# Side-chain replacements in a nanobody against an AraC/XylS-type domain

The target is an HTH AraC/XylS-type domain-containing protein from Sphingobacterium: MMINGRDFWKKNDEETILAFKTLIEQYLHKHKRLDFYLSKLNISKLELERISADVLGLSPAKFLRNFIVERIKKDLTTTEIRMKTLCDKYGFASASTLTRFVKSSTGMTPSQYRALKYEK

The starting binder is a nanobody (VHH) of 118 residues: QVQLVESGGGLVQAGGSLRLSCAASGSDLVIANMGWYRQAPGKQRDFLAVIKLFGGTDYADSVKGRFTISRDNAKNTAYLQMNSLKVEDTAVYYCAANLFGSPGYFYWGQGTQVTVSS

Folding the sequences together gives this model.
Amino acid sequence: MMINGRDFWKKNDEETILAFKTLIEQYLHKHKRLDFYLSKLNISKLELERISADVLGLSPAKFLRNFIVERIKKDLTTTEIRMKTLCDKYGFASASTLTRFVKSSTGMTPSQYRALKYEK
Amino acid sequence: QVQLVESGGGLVQAGGSLRLSCAASGSDLVIANMGWYRQAPGKQRDFLAVIKLFGGTDYADSVKGRFTISRDNAKNTAYLQMNSLKVEDTAVYYCAANLFGSPGYFYWGQGTQVTVSS
Repeated sequence: MMINGRDFWKKNDEETILAFKTLIEQYLHKHKRLDFYLSKLNISKLELERISADVLGLSPAKFLRNFIVERIKKDLTTTEIRMKTLCDKYGFASASTLTRFVKSSTGMTPSQYRALKYEK
Repeated sequence: QVQLVESGGGLVQAGGSLRLSCAASGSDLVIANMGWYRQAPGKQRDFLAVIKLFGGTDYADSVKGRFTISRDNAKNTAYLQMNSLKVEDTAVYYCAANLFGSPGYFYWGQGTQVTVSS
């Protein structure tokens, strides 16, 4: 059933993005595709694209991918997490799939990226 | 589907307090805003308070300072603390909620009666 909204129920684009970030953090181990997050927010792709462009300067798909990659990079450089545990944490079926994901985003394998913390 | 269930209504003496609860159930969706309205006999349904997912609030002038809205996101539950109640606060109190993708579409609870006696 649809009822007229009042001005005080105003859309808040910044709050929508915070909700999106919160969902990514909660589900990143299982859901890497935008469609899942669109359904959780009950929002169209077009509308989230508009909001993400306005608030973040990025598409929501790109933001989602970048969020996951940055978490993996942080784990690689700030912990001694083993590759198997990293795969389980982020929901990769194999080390080769994880390596492809990291390499496509950073230009380096996970091992190469981890080695950066020992340089200089 | 969002289902809202209000509780905490009842009979209270003027000057007293009540705390209403509204639980959103049967949904895996993120609830954007939650709020409270009331309807006295023969009157239109009036806005009282709204709270956003991350804490911003707004109130009708008639209840500012007496009513406080809050929310527990882990339970998908909103609360309305009503202090210094007056006979004119007697009404059916309705919880309302919306979703981020359709902010103009409100989900409503069935209502809970609040009766303030002199």

Numbering is sequential along each chain, without an antibody scheme. All structures and outcomes here are computed, and none has been confirmed by experiment.

The site is largely helical. At the start, the binder's CDRs and framework gather around target F8 and W9. CDR2 and CDR3 reach target E15, T16, L18 and A19, while CDR1 and CDR3 meet the target stretch from K40 to N42. Each variant is built on the running best, initially the starting nanobody.

## K52R/Y105L

Binder K52, in CDR2, lies against target E15, while Y105 in CDR3 has no steady partner. In predicted binding, the variant has the advantage over the starting design, and it becomes the running best.

R52 keeps the contact and hydrogen-bonds to the target's F8 backbone, as framework Y37 now does to target N4. L105 stays free. A long, basic side chain plausibly suits the nearby glutamate, but neither replacement is tested alone.

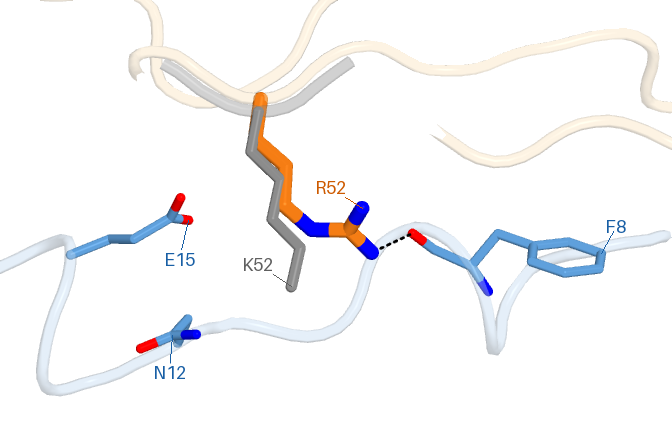
K52R near target F8, N12 and E15, with the old side chain gray, the new one orange and target residues blue. Dashes in these pictures mark polar contacts in a single prediction; the text counts only contacts that most of the models share.

## Y59L/F100G

Binder Y59, in CDR2, makes no steady contact, whereas F100 in CDR3 rests on target E15, T16, A19 and L41. Against the running best, Y59L/F100G is predicted to make a far poorer binder.

No reliable complex emerges. Glycine removes a ring that bridges separate target segments and also loosens the loop, so it is the likelier cause.

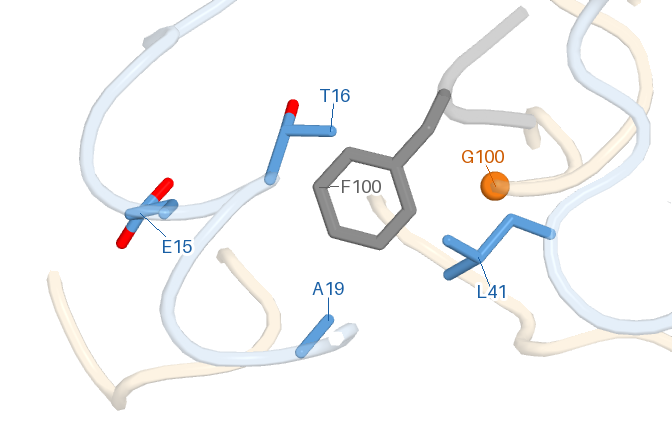
F100G overlaid on the earlier pose, with target E15, T16, A19 and L41.

## L29A/D58W/P103S

Binder L29 (CDR1) touches target K40 and N42, D58 (CDR2) touches target F8, and P103 (CDR3) touches target K11. By the model's reckoning, this variant is a stronger binder than the running best, and all three replacements are kept.

A29 only grazes the target and S103 loses contact, while W58 lies against target F8. Binder F100 trades target E15 for K11 and gains a backbone hydrogen bond to N42, though binder D28 loses a salt bridge to target K40. An aromatic neighbour probably suits the phenylalanine better than a carboxylate, but the gain belongs to the set.

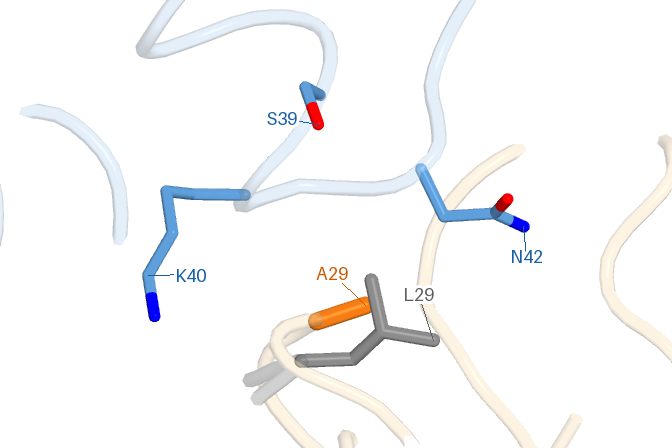
L29A beside target S39, K40 and N42.

## A32N/W58K/L99I

Binder A32 (CDR1) contacts target K11, W58 meets target F8, and L99 (CDR3) meets target N42. In this variant, the computed bond with the target is much weaker than in the running best.

N32 loses contact, I99 nearly does, and K58 still reaches target F8. Binder Y37 and A96 lose contacts with target W9. Trading a broad ring for a flexible, charged chain may contribute to this general loosening.

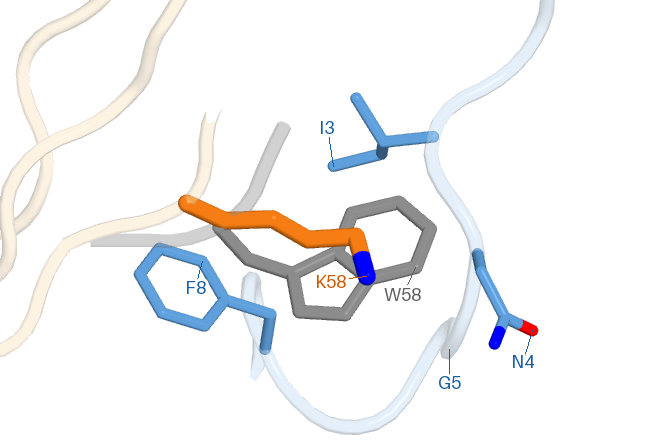
W58K beside target I3, N4, G5 and F8.

## D28S/V50T/R52A

Binder D28 (CDR1) bonds to target K40 through its backbone, and V50 (CDR2) touches target F8 and W9. R52 now forms a salt bridge with target E15 and hydrogen bonds to the target backbone at F8 and K10. The predicted advantage in binding goes to the running best.

S28 preserves the backbone bond, but T50 loses target W9 and A52 scarcely reaches target E15. The likely costs are the missing basic side chain and a polar hydroxyl placed beside aromatic rings.

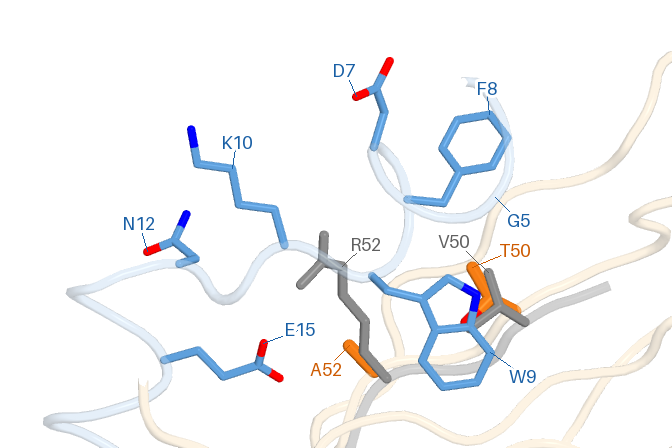
R52A and V50T near target F8, W9, K10 and E15.

## G35N/N98E/L99I

Binder G35 (CDR1) just brushes target W9. N98 (CDR3) lies against that tryptophan and hydrogen-bonds to its backbone, and L99 contacts target N42. The replacements are predicted to leave the binder far poorer than the running best.

The model cannot place the variant with confidence. Asparagine may crowd the tryptophan, and glutamate lacks the amide hydrogen-bond donor of N98.

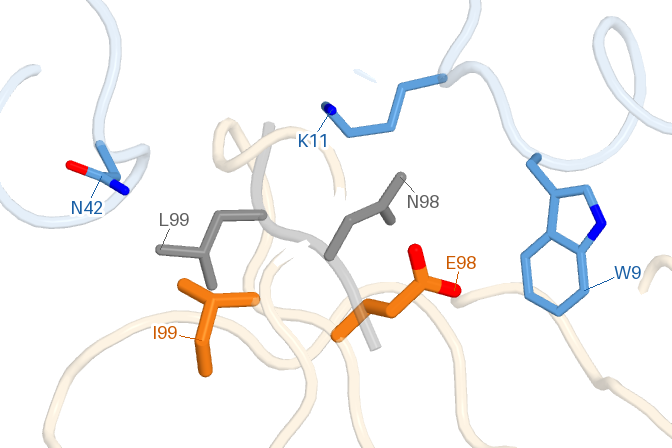
N98E and L99I with target W9, K11 and N42.

## D28E/V50Y/F100R

Binder D28 holds target K40 through its backbone, V50 adjoins target F8 and W9, and F100 spans target K11, T16, A19 and L41. The model rates this variant a much weaker binder than the running best.

Its pose is uncertain. Tyrosine may be too bulky for the valine's place, and arginine would bring charge onto a largely nonpolar patch.

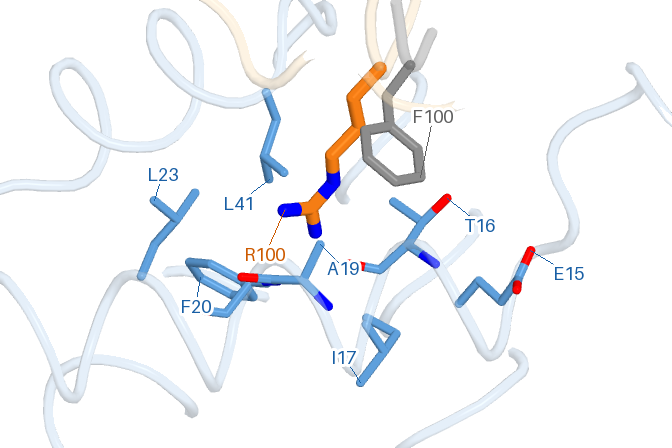
F100R overlaid on the earlier pose, near target T16, A19, L23 and L41.

## A32Y/F106D

Binder A32 touches target K11, and F106 in CDR3 lies against target W9. The modelled bond with the target is weaker in this variant than in the running best.

Y32 adds hydrogen bonds to target E15 and the N12 backbone, but D106 finds no steady partner. Binder F100 loses target K11 and its backbone bond to N42. The tyrosine may gain its contacts at the expense of CDR3.

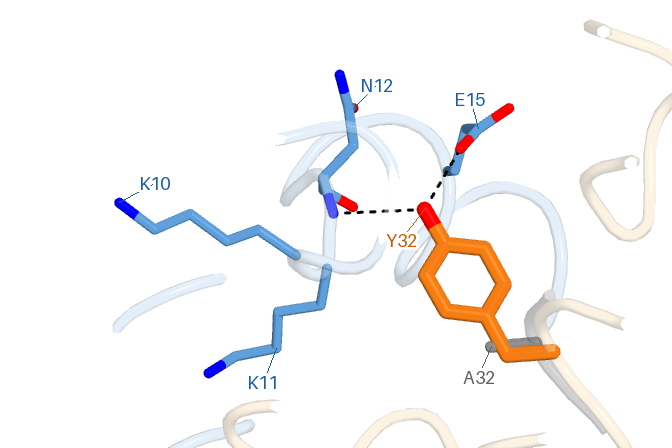
A32Y among target K10, K11, N12 and E15.

## A29P/G35L

Binder A29 lightly touches target S39, K40 and N42, and G35 lightly touches target W9. Set against the running best, the variant is at a large disadvantage in predicted binding.

No dependable pose is found. Proline could distort CDR1, and leucine could fill space that the target's tryptophan needs. Light contact need not mean spare room.

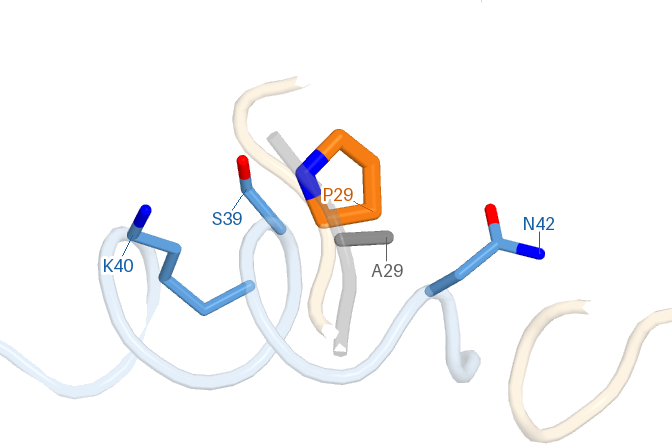
A29P beside target S39, K40 and N42.

## A32Y/L105K

Binder A32 contacts target K11, while L105 has no steady partner. The pair is predicted to leave binding about unchanged, and the running best stays.

Y32 again bonds to target E15 and the N12 backbone, and K105 remains free. Binder R52 loses its packing against target E15, and F100 loses target K11. The tyrosine appears to redistribute contacts among its neighbours.

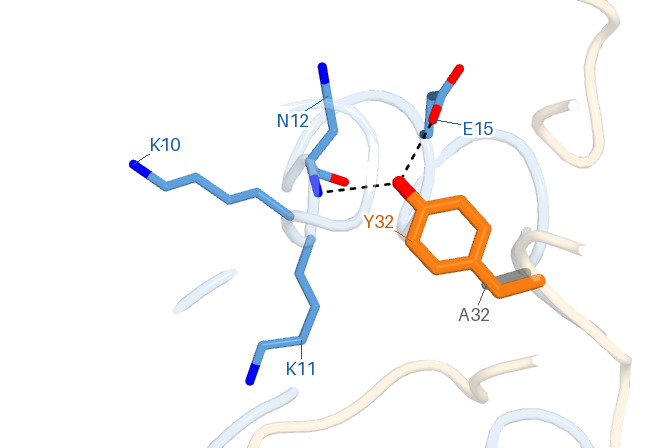
A32Y with target K10, K11, N12 and E15.

## L105K/F106D

Binder L105 is free of the target, and F106 rests against target W9. By the model's reckoning, the variant binds more strongly than the running best, and both replacements are carried forward.

D106 now touches target W9 and hydrogen-bonds to it, plausibly through the indole NH. Framework F47 gains target R6 and W9, although binder Y37, R52 and F100 each give up hydrogen bonding. K105 has no steady contact, so any contribution from it is unexplained. Neither replacement brings a net gain when paired with A32Y, which suggests that context matters.

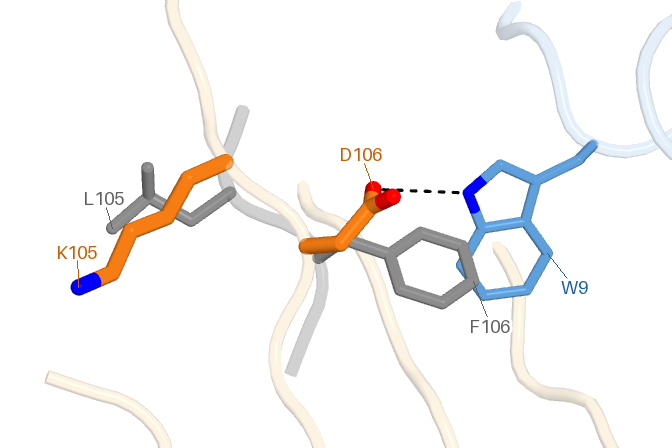
F106D and L105K near target W9.

## R52K/G56S

Binder R52 contacts target F8 and E15 and bonds to the F8 backbone, while G56 (CDR2) skims target F8. The computed bond is about as strong as in the running best, which is retained.

K52 bonds to the target backbone at F8 and K10 and forms a salt bridge with E15. S56 remains peripheral. Either long, basic residue seems able to serve at position 52.

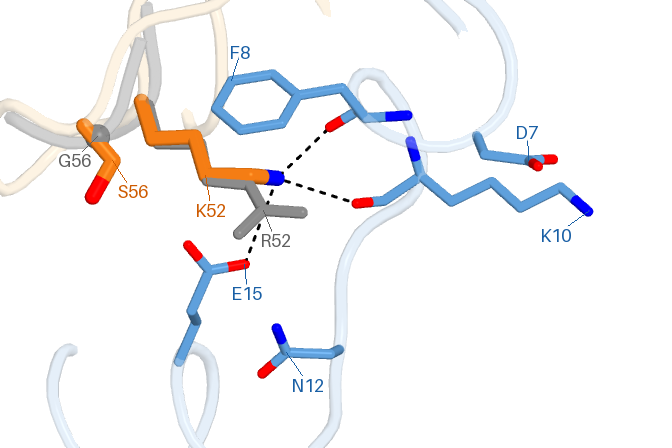
R52K and G56S near target F8, K10 and E15.

## F54S/L99V

Binder F54, in CDR2, covers target E15, L18 and A19, and L99 touches target N42. In predicted binding, the running best has a large advantage.

S54 hydrogen-bonds to target E15 but leaves L18 and A19. V99 loses target N42 and bonds to target K11 through its backbone. Binder D28 and V30 lose their backbone bonds to target K40, although D28 gains a salt bridge there. The new polar contacts probably cannot make up for the lost nonpolar cover.

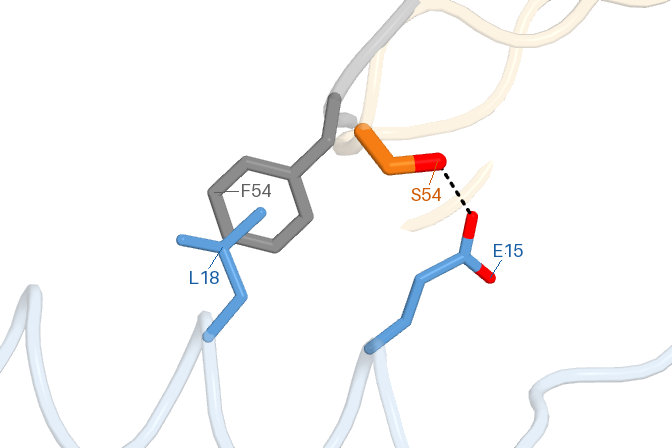
F54S with target E15 and L18, the earlier binder overlaid on the new pose.

## N33Y/F54K/T57F

Binder N33 (CDR1) touches target W9 and bonds to its backbone, F54 covers target E15, L18 and A19, and T57 (CDR2) grazes target F8. The set is predicted to give a far poorer binder than the running best.

No convincing complex forms. Added rings may crowd the target's aromatic pair, and lysine is probably a poor cover for leucine and alanine.

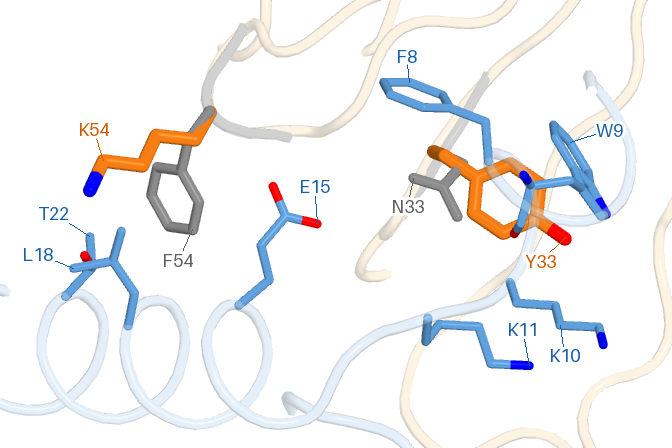
F54K and N33Y overlaid on the earlier pose, near target W9, E15 and L18.

## F54D/N98H/G101A

Binder F54 lies on target E15, L18 and A19, N98 bonds to the target's W9 backbone, and G101 (CDR3) bonds through its backbone to target K11. The model makes this variant a much weaker binder than the running best.

Its placement is unreliable. Aspartate could be repelled by the target's glutamate, while the other replacements may disturb the hydrogen-bond geometry of CDR3.

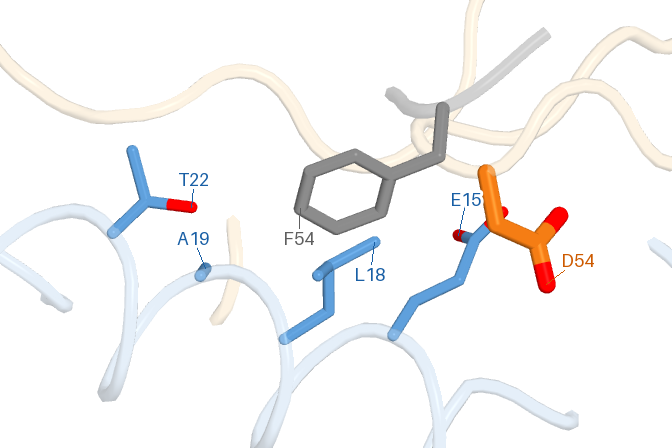
F54D beside target E15, L18, A19 and T22.

## A29S/L99I

Binder A29 brushes target S39, K40 and N42, and L99 contacts target N42. The variant's predicted bond is weaker than that of the running best.

S29 gains a hydrogen bond to the target's S39 backbone, and I99 keeps its contact. The contacts do not explain the decline.

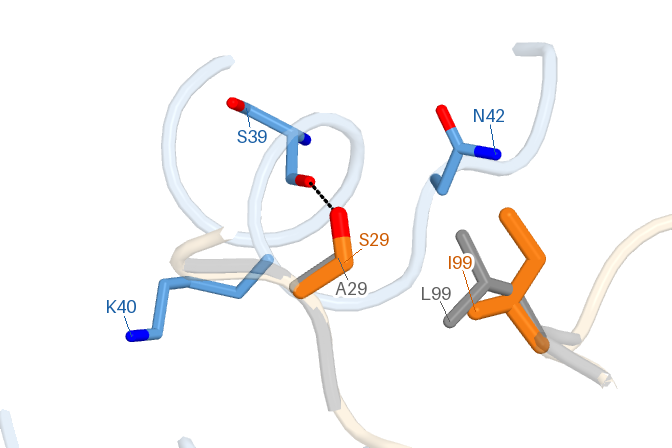
A29S and L99I beside target S39, K40 and N42.

## F54M/D106E

Binder F54 covers target E15, L18 and A19, and D106 hydrogen-bonds to target W9. Predicted binding favors the running best by a wide margin.

E106 keeps that bond and adds a salt bridge to target R6. M54 holds target E15 but loses L18 and A19, and binder S102 loses a hydrogen bond to target E47. Hydrophobicity alone seems insufficient at position 54, where the ring's shape may matter.

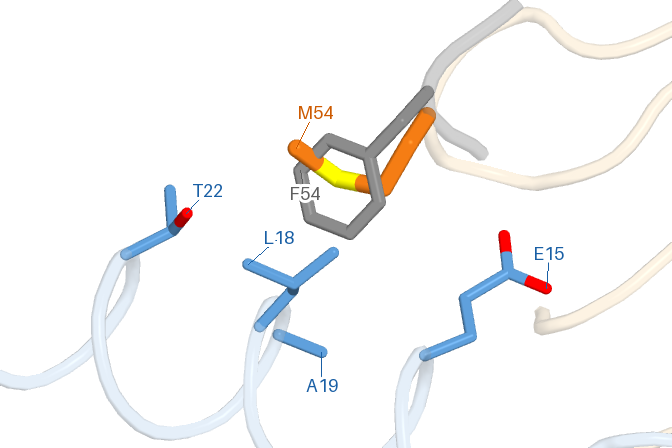
F54M beside target E15, L18, A19 and T22.

## V30P/F100M/G101L

Binder V30 (CDR1) touches target L23 and shares a backbone hydrogen bond with target K40. F100 spans target K11, T16, A19 and L41, and G101 bonds to target K11. Against the running best, the replacements are predicted to leave a far poorer binder.

The model settles on no trustworthy pose. Proline cannot donate a backbone hydrogen bond, methionine lacks the ring, and leucine may crowd the loop. Any of these could be responsible.

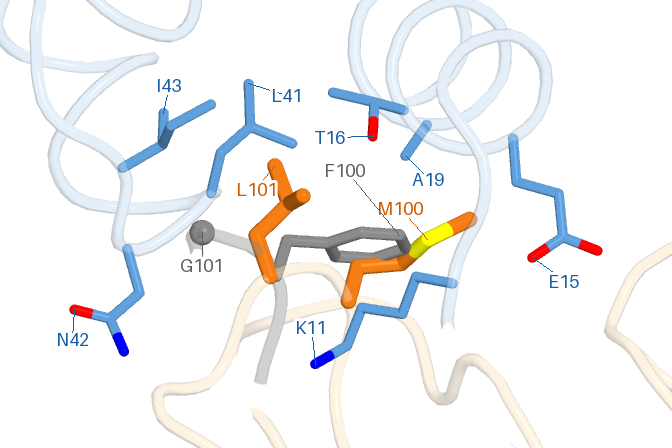
F100M and G101L near target K11, T16, A19 and L41.

## The design with L29A/K52R/D58W/P103S/Y105K/F106D

The best design overall is the L105K/F106D variant. It has a confidently modelled interface and is predicted to bind far better than the start.

Its sequence is: QVQLVESGGGLVQAGGSLRLSCAASGSDAVIANMGWYRQAPGKQRDFLAVIRLFGGTWYADSVKGRFTISRDNAKNTAYLQMNSLKVEDTAVYYCAANLFGSSGKDYWGQGTQVTVSS

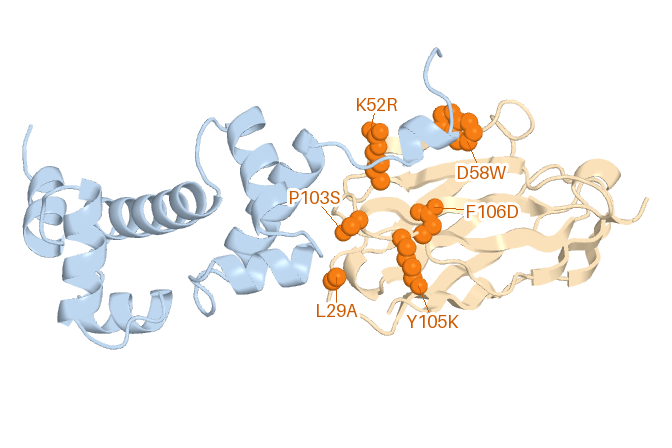
The final complex, with the target pale blue, the binder pale orange and side chains that differ from the start shown as orange spheres.

## What the target wants from a binder

The predictions favor a close fit around target F8 and W9, although every replacement was tested alongside others. Binder F47, V50, W58 and A96 supply nonpolar surface there, while N33, N98 and D106 hydrogen-bond to the tryptophan or its backbone. Position 52 suits arginine or lysine, able to reach both the target backbone and E15.

Phenylalanine is favored at binder position 54, over target L18 and A19, and at position 100, across target T16, A19 and L41. Binder D28, V30 and G101 provide backbone hydrogen bonds, L99 meets target N42, and S102 bonds to target E47.

The predictions argue against replacing either of those phenylalanines, enlarging binder G35 or G101, putting proline at 29 or 30, or using a β-branched residue at 99. An extra hydrogen bond or salt bridge offers little predicted benefit when the surrounding fit is lost.